# Side-chain replacements in a minibinder for a peptidyl-prolyl cis-trans isomerase

Target, peptidyl-prolyl cis-trans isomerase: MAGESGATLALGAALIAGAAALAQGPADGPPDRSQDMAWVSAQQTALAARASQPGWRQLDGGVLIRRTAGDGSGARPRVEDVVTVHYTGSFVDGGVFDSSEGGEPATFPLARLIPAWKTAIPQMGVGDTIEIATPATAAYGMKGKGPIPGGATLLFTVRLIDIGERPD

Starting minibinder: SQEEDERRFEELFERFTDILPYPSRDFSEEDLAELQRLLARGMARRNVSPRMRRLYRQAAAMLFMVDDDALERMLRRNQ

This is the structural model for those sequences.
């Protein structure tokens, strides 16, 4: 809220707690976990552990990805495309903060999304599933957003269903 | 009324989705604030149609996943 005015910015049948929390209006802001040193350490440990495992690759911004289904042969989105996905986002402890599963797929204009998705999703072909592990700097930063504390490492599973045409 | 809120929400959300791929002068910070207020009211209502529930959830997901710094820069340029 300070120098950055608090435009905090926000979900079928599935839980979309993070997005819904964003839409609820004013709150105390994202949780502050910066003094919980075990939690802070766990954020870095989750990235390091994955970086050393087979199948994980590092992209720009420290974003890690691993393909878990598909072979990359389908059409690949460009950053200016609209994409349709099913996804689940979770914290390193396993808690889910957002998911499209159990409901309609979500459609997003990729160019405007958090950097982790802009970097990772163009690596997918239609029909692929990837896992993403991202540092906060490629997601919601040290400020956080909604239920996401500042400094959080985030995990996503993303299945690319379709690529929409770029609007005229 | 709920009907008026839903109509206004749909109008603003359509305009919001139009600017995300291609910035335009057609959406202001005040419009964004109104969209967010209508979204919050709609998400709080228990008895909305399945179609409106999907639209509210889509808007909430989109606003959550959008990079706030990029959105803020885009809106400043368009004002």
């Amino acid at each position: 809220m300070a120098g950055e005015s608090g435009a905090t910015l926000a979900l079928g049948a599935a839980l979309i707690a993070g997005a819904a929390a964003l839409a609820q209006g004013p709150a105390d802001g994202p949780p502050d976990r910066s003094q919980d040193m075990a939690w802070v350490s766990a954020q870095q440990t989750a990235l390091a552990a994955r970086a050393s495992q087979p199948g994980w690759r590092q992209l720009d911004g420290g974003v890690l990805i691993r393909r878990t289904a598909g072979d990359g042969s389908g059409a690949r989105p460009r950053v200016e495309d609209v994409v349709t996905v099913h996804y689940t986002g979770s914290f390193v402890d396993g808690g889910v903060f957002d998911s499209s599963e159990g409901g309609e797929p979500a459609t997003f204009p990729l160019a405007r999304l958090i950097p982790a998705w802009k970097t990772a999703i163009p690596q997918m072909g239609v029909g692929d599933t990837i896992e993403i592990a991202t540092p906060a700097t490629a997601a919601y930063g040290m400020k956080g957003k909604g239920p996401i504390p500042g400094g959080a490492t985030l995990l996503f599973t993303v299945r690319l269903i379709d690529i929409g045409e770029r609007p005229d | 009324s709920q009907e008026e809120d839903e109509r206004r929400f749909e109008e603003l959300f359509e305009r919001f989705t139009d600017i995300l791929p291609y910035p335009s002068r057609d959406f202001s910070e005040e419009d964004l604030a109104e969209l967010q207020r209508l979204l919050a009211r709609g998400m709080a209502r228990r008895n909305v149609s399945p179609r409106m529930r999907r639209l509210y959830r889509q808007a909430a997901a989109m606003l959550f996943m959008v990079d706030d710094d990029a959105l803020e820069r885009m809106l400043r340029r368009n004002q």

Every structure and binding outcome here comes from prediction rather than measurement.

## Q58→I and L63→F

Flag on Q58→I with L63→F: a large predicted affinity loss. In the starting binder, Q58 has no lasting contact, while L63 hydrogen-bonds through its backbone to target K145. The variant cannot be placed reliably on the target, so its contacts offer no explanation.

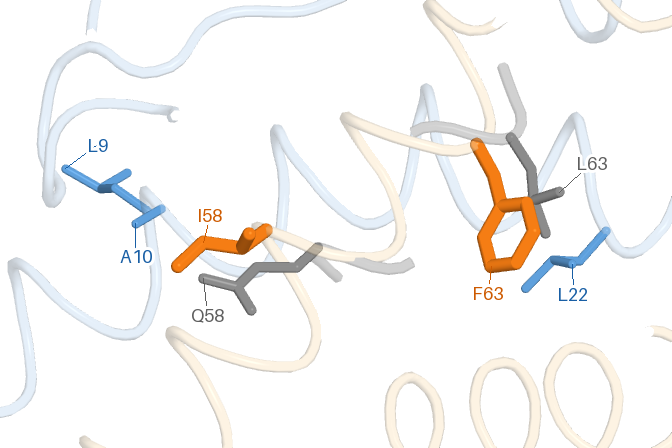
L63→F and Q58→I with target L9, A10 and L22; old side chains are gray, new ones orange and target residues blue. Dashes in these pictures mark polar contacts in a single prediction; the text follows the consensus of the predictions, so the two can differ.

## Y56→F, R57→V and A61→G

If Y56→F, R57→V and A61→G go ahead, the running best is expected to remain the better binder. Position 56 stays off the target. R57 rests against target L11, whereas valine only grazes L15. A61 packs against target F108, but glycine merely brushes it and Y87. Losing that methyl group may loosen the fit and destabilize the third helix. Binder M65 also loses target L113, although M62, V66 and M74 pick up contacts.

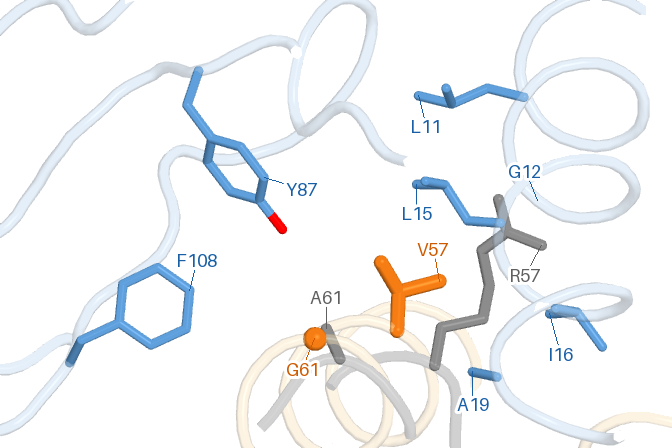
R57→V and A61→G with target L11, L15, Y87 and F108.

## L32→V, F64→K and D68→P

Combining L32→V, F64→K and D68→P is a large loss for predicted binding. Position 32 makes no contact either way. Binder F64 nestles among target L22, F97, Y140, K145 and I148, while lysine keeps only the backbone hydrogen bond to Y140 and leans on D98. A charged chain probably suits this largely nonpolar patch poorly. P68 trades the aspartate's salt bridge with target K145 for packing against Y140, and binder M65 loses target Y87 and L113.

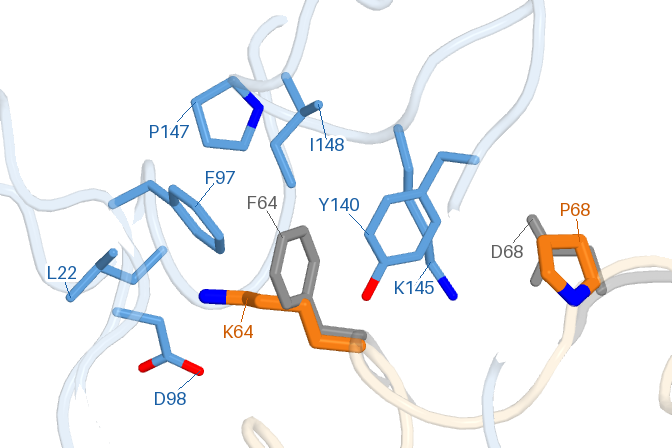
F64→K and D68→P with target F97, D98, Y140, K145 and I148.

## A60→R and A70→Q

Flag on A60→R with A70→Q: a predicted affinity gain. Binder A60 only skims target A19 and L22, whereas arginine reaches D98 for a salt bridge. A70 has no contact, but glutamine lies against target R112 and hydrogen-bonds to it and to the A111 backbone. The binder shifts, and its F64 leaves target L22. Both longer side chains find polar partners, so either could be responsible. This variant becomes the running best.

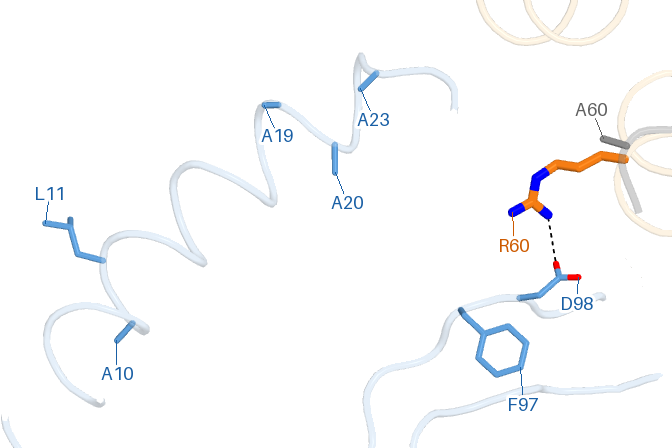
A60→R with target A19, F97 and D98.

## M43→P, F64→H and D67→T

If M43→P, F64→H and D67→T go ahead, the running best is predicted to stay far ahead. No trustworthy binding mode emerges. Binder M43 is off the target by now, but proline could disrupt its helix. Histidine puts a more polar ring where F64 meets target F97, Y140 and I148, and branched threonine might disturb the backbone hydrogen bond from position 67 to target R112. These remain guesses.

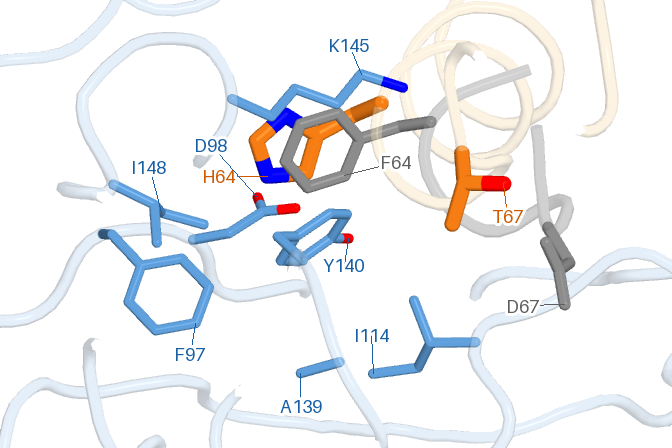
F64→H and D67→T with target F97, I114, Y140 and K145.

## L20→Y, R60→F and V66→Y

The set L20→Y, R60→F and V66→Y is a large loss for modelled binding. Binder L20 packs against target P109 and R112, R60 pairs with D98, and the V66 backbone bonds to K145. Phenylalanine cannot keep the salt bridge, and the bulky rings may not fit, but without a dependable modelled complex the cause stays open.

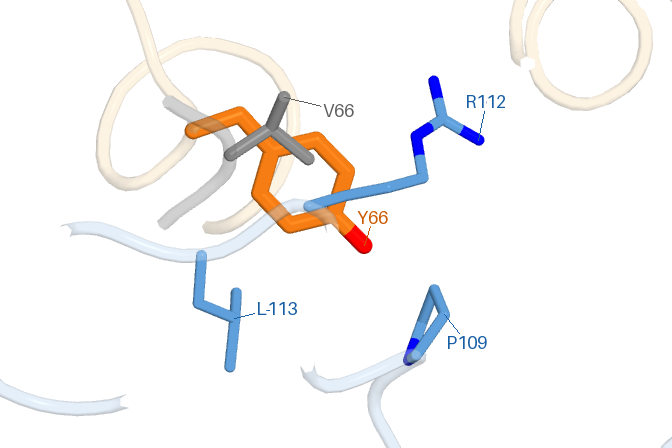
V66→Y with target P109, R112 and L113.

## Q36→E, F64→L and D68→P

Flag on Q36→E, F64→L and D68→P: a predicted affinity gain. Position 36 stays out of contact. Binder L64 keeps the packing against target F97 and D98 and the backbone bond to Y140, but gives up K145 and I148. P68 exchanges the K145 salt bridge for packing on Y140, and as the binder shifts, V66 loses its bond to K145 too.

Proline can suit the start of a helix, and here it offers a nonpolar surface to the target's tyrosine. Its presence in the earlier F64→K variant points suspicion at that lysine, though the other residues differ too. This variant is the new running best.

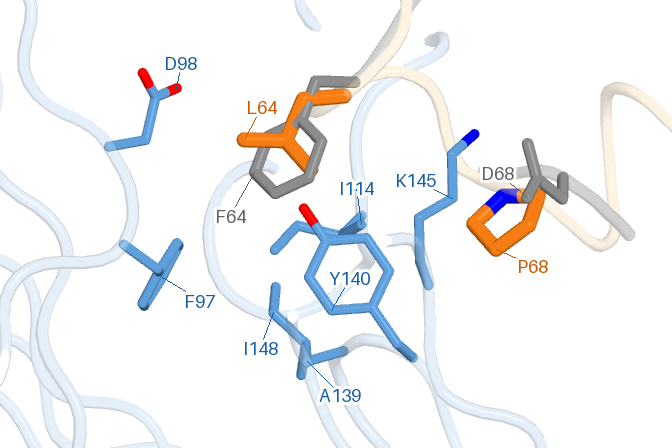
F64→L and D68→P with target F97, D98, Y140 and K145.

## Y22→N and D67→S

If Y22→N and D67→S go ahead, the running best should remain the stronger binder, according to the prediction. Neither residue at binder position 22 holds a contact. S67 preserves the backbone bond to target R112 but lacks the aspartate's packing against I114, and binder Q70 loses its bond to target A111. The aspartate may help organize the loop leading into the fourth helix.

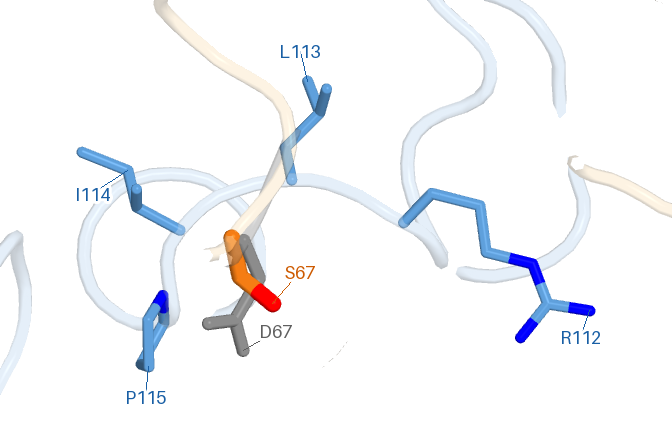
D67→S with target R112, L113, I114 and P115.

## L63→V and M65→K

Pairing L63→V with M65→K is a large loss for predicted binding. Binder M65 fills a hydrophobic pocket lined by target F108, I114, W117 and F156. Lysine retains the backbone bond to I114, packs against Y87, F108 and W117, and even forms a salt bridge with D98. That probably fails to repay the cost of burying a charge among aromatic rings. The binder also moves, and V63 only grazes target K145, where L63 makes a backbone hydrogen bond.

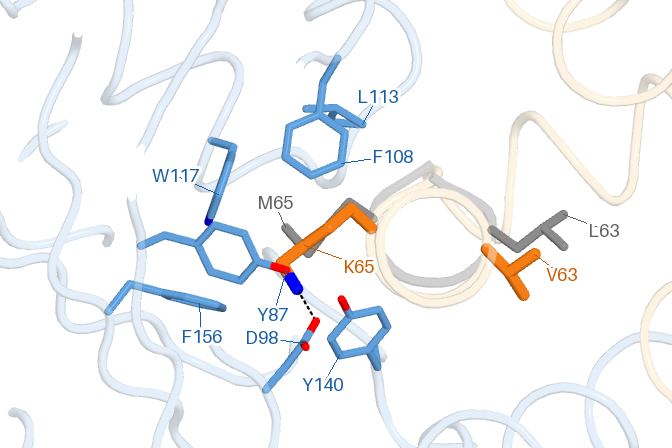
M65→K and L63→V with target Y87, D98, F108, W117 and F156.

## R46→K and L64→E

Flag on R46→K with L64→E: a predicted affinity loss. Position 46 is out of contact with either side chain. In a shifted complex, binder E64 makes backbone bonds to target Y140 and K145 but loses leucine's packing against F97 and D98. A carboxylate is likely a poor neighbour for both an aromatic ring and another acid.

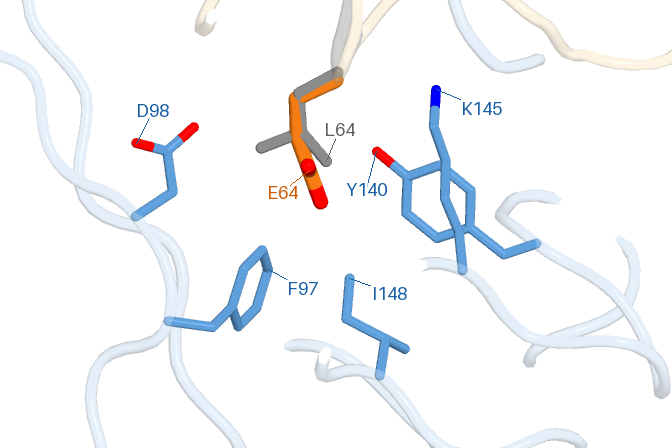
L64→E with target F97, D98, Y140 and K145.

## R45→F and A61→R

If R45→F and A61→R go ahead, the running best is expected to be roughly matched as a binder. Position 45 remains off the target. Binder R61 keeps alanine's contact with target F108 and extends to Y87 and S100, while L64 picks up K145. There seems to be room for a long side chain here, but the added contact brings no evident benefit, and neither replacement is kept.

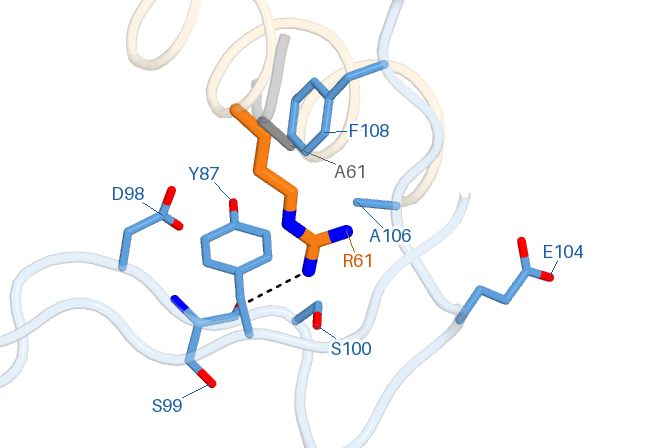
A61→R with target Y87, S100 and F108.

## L20→I and M62→I

Together, L20→I and M62→I are a loss for computed binding. Binder I20 retains the packing and backbone bond with target R112 but no longer reaches P109. Position 62 also leaves P109, settling against F108 instead. Isoleucine branches close to the backbone, so shape may matter here: both replacements stay hydrophobic, yet both give up the same target proline.

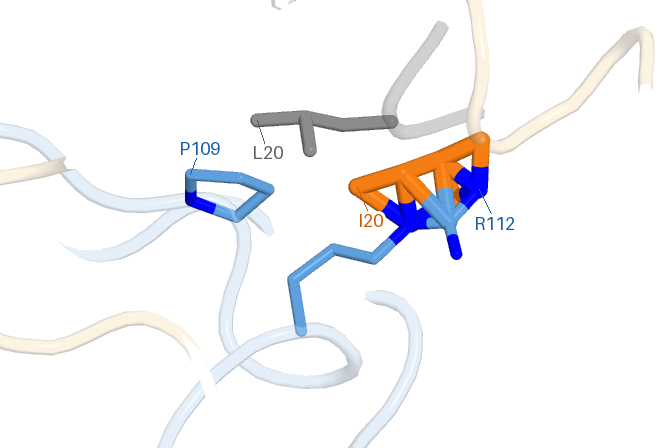
L20→I with target P109 and R112.

## L64→M and M74→K

Flag on L64→M with M74→K: a predicted affinity loss. Binder M64 keeps target D98 and the backbone bond to Y140 but loses F97, so being nonpolar may not suffice. M74 packs against target R112, whereas lysine brings a like charge close to it, which is probably repulsive. The binder shifts, and its Q70 loses the hydrogen bond to R112, although Q58 gains a hold on target T107.

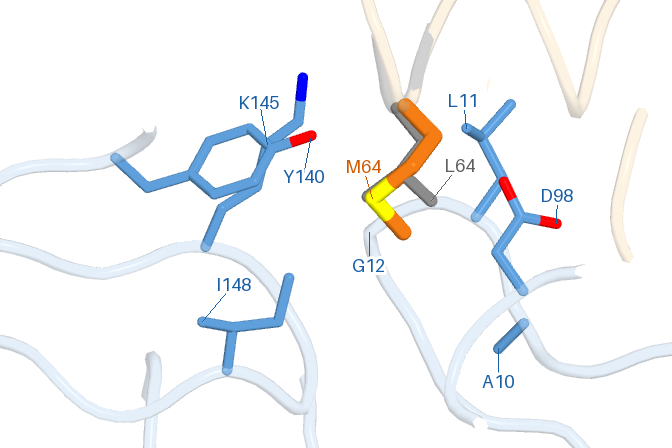
L64→M with target D98, Y140, K145 and I148.

## T17→V, P21→V and E29→A

If T17→V, P21→V and E29→A go ahead, the running best is predicted to be outperformed. Binder P21 only brushes target R112, while valine packs against P167 near the target's C-terminus. Binder Q58 also comes to lie against target T107 and hydrogen-bonds to its backbone. Positions 17 and 29 make no contact before or after. The added packing is a plausible cause, though indirect effects on the binder's helices could contribute. All three replacements enter the running best.

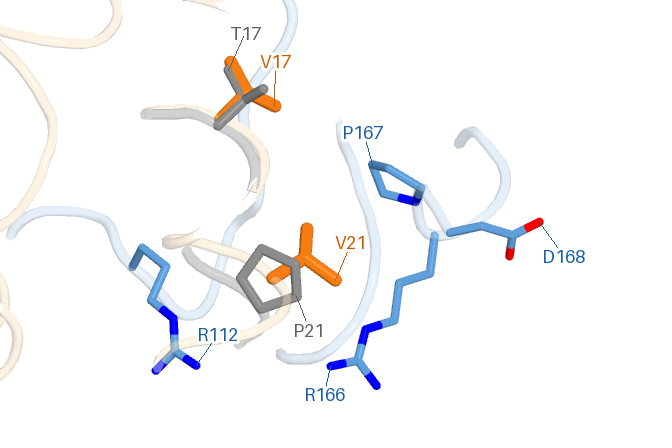
P21→V and T17→V with target R112, P167 and D168.

## Y22→E, M43→E and R60→A

The combination Y22→E, M43→E and R60→A is roughly binding-neutral in the prediction. Binder Y22 now packs against target D168 and bonds to its backbone, whereas glutamate hardly reaches it. Positions 43 and 60 have no lasting contact in either design, so the earlier R60 salt bridge is already gone. Binder R57 gains a salt bridge with target D98 and a hydrogen bond to Y87, perhaps offsetting the weaker D168 contact and Q58's lost packing on T107. The running best stays unchanged.

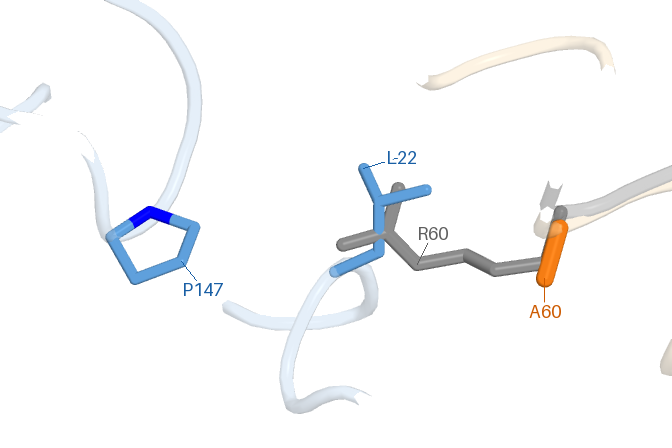
R60→A with target L22 and P147.

## The best design and what the target wants

The best design carries T17→V, P21→V, E29→A, Q36→E, A60→R, F64→L, D68→P and A70→Q. It is predicted to bind far better than the start, with a confidently modelled interface.

Final sequence: SQEEDERRFEELFERFVDILVYPSRDFSAEDLAELERLLARGMARRNVSPRMRRLYRQARAMLLMVDPDQLERMLRRNQ

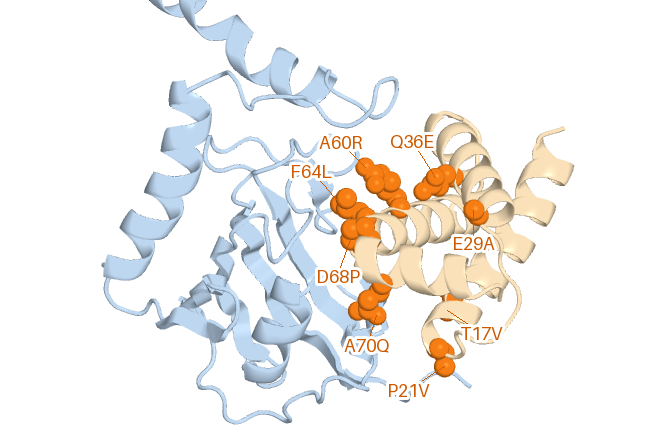
The whole final complex, with the target in pale blue, the binder in pale orange and side chains that differ from the start as orange spheres.

The predictions favor a nonpolar core at the end of the binder's third helix. Methionine at 65 fills the pocket of target F108, I114, W117 and F156, leucine at 64 meets F97 and Y140, and proline at 68 rests on Y140. Binder position 61 covers target F108 with alanine and appears to tolerate arginine. Backbone hydrogen bonds secure this stretch, from binder L63, L64, M65 and D67 to target K145, Y140, I114 and R112, respectively.

Around target R112, the predictions favor uncharged binder side chains: leucine at 20, which also reaches P109, glutamine at 70 for hydrogen bonding, and methionine at 74 for packing. At the rim, binder V21 meets target P167 and Q58 meets T107. The best design does without the salt bridges once made by binder positions 60 and 68.

They disfavor variants with charged or polar residues at binder 64, lysine at 65 or 74, glycine at 61, or isoleucine at 20 and 62. Each of these comes with other replacements, so the individual assignments are inferences.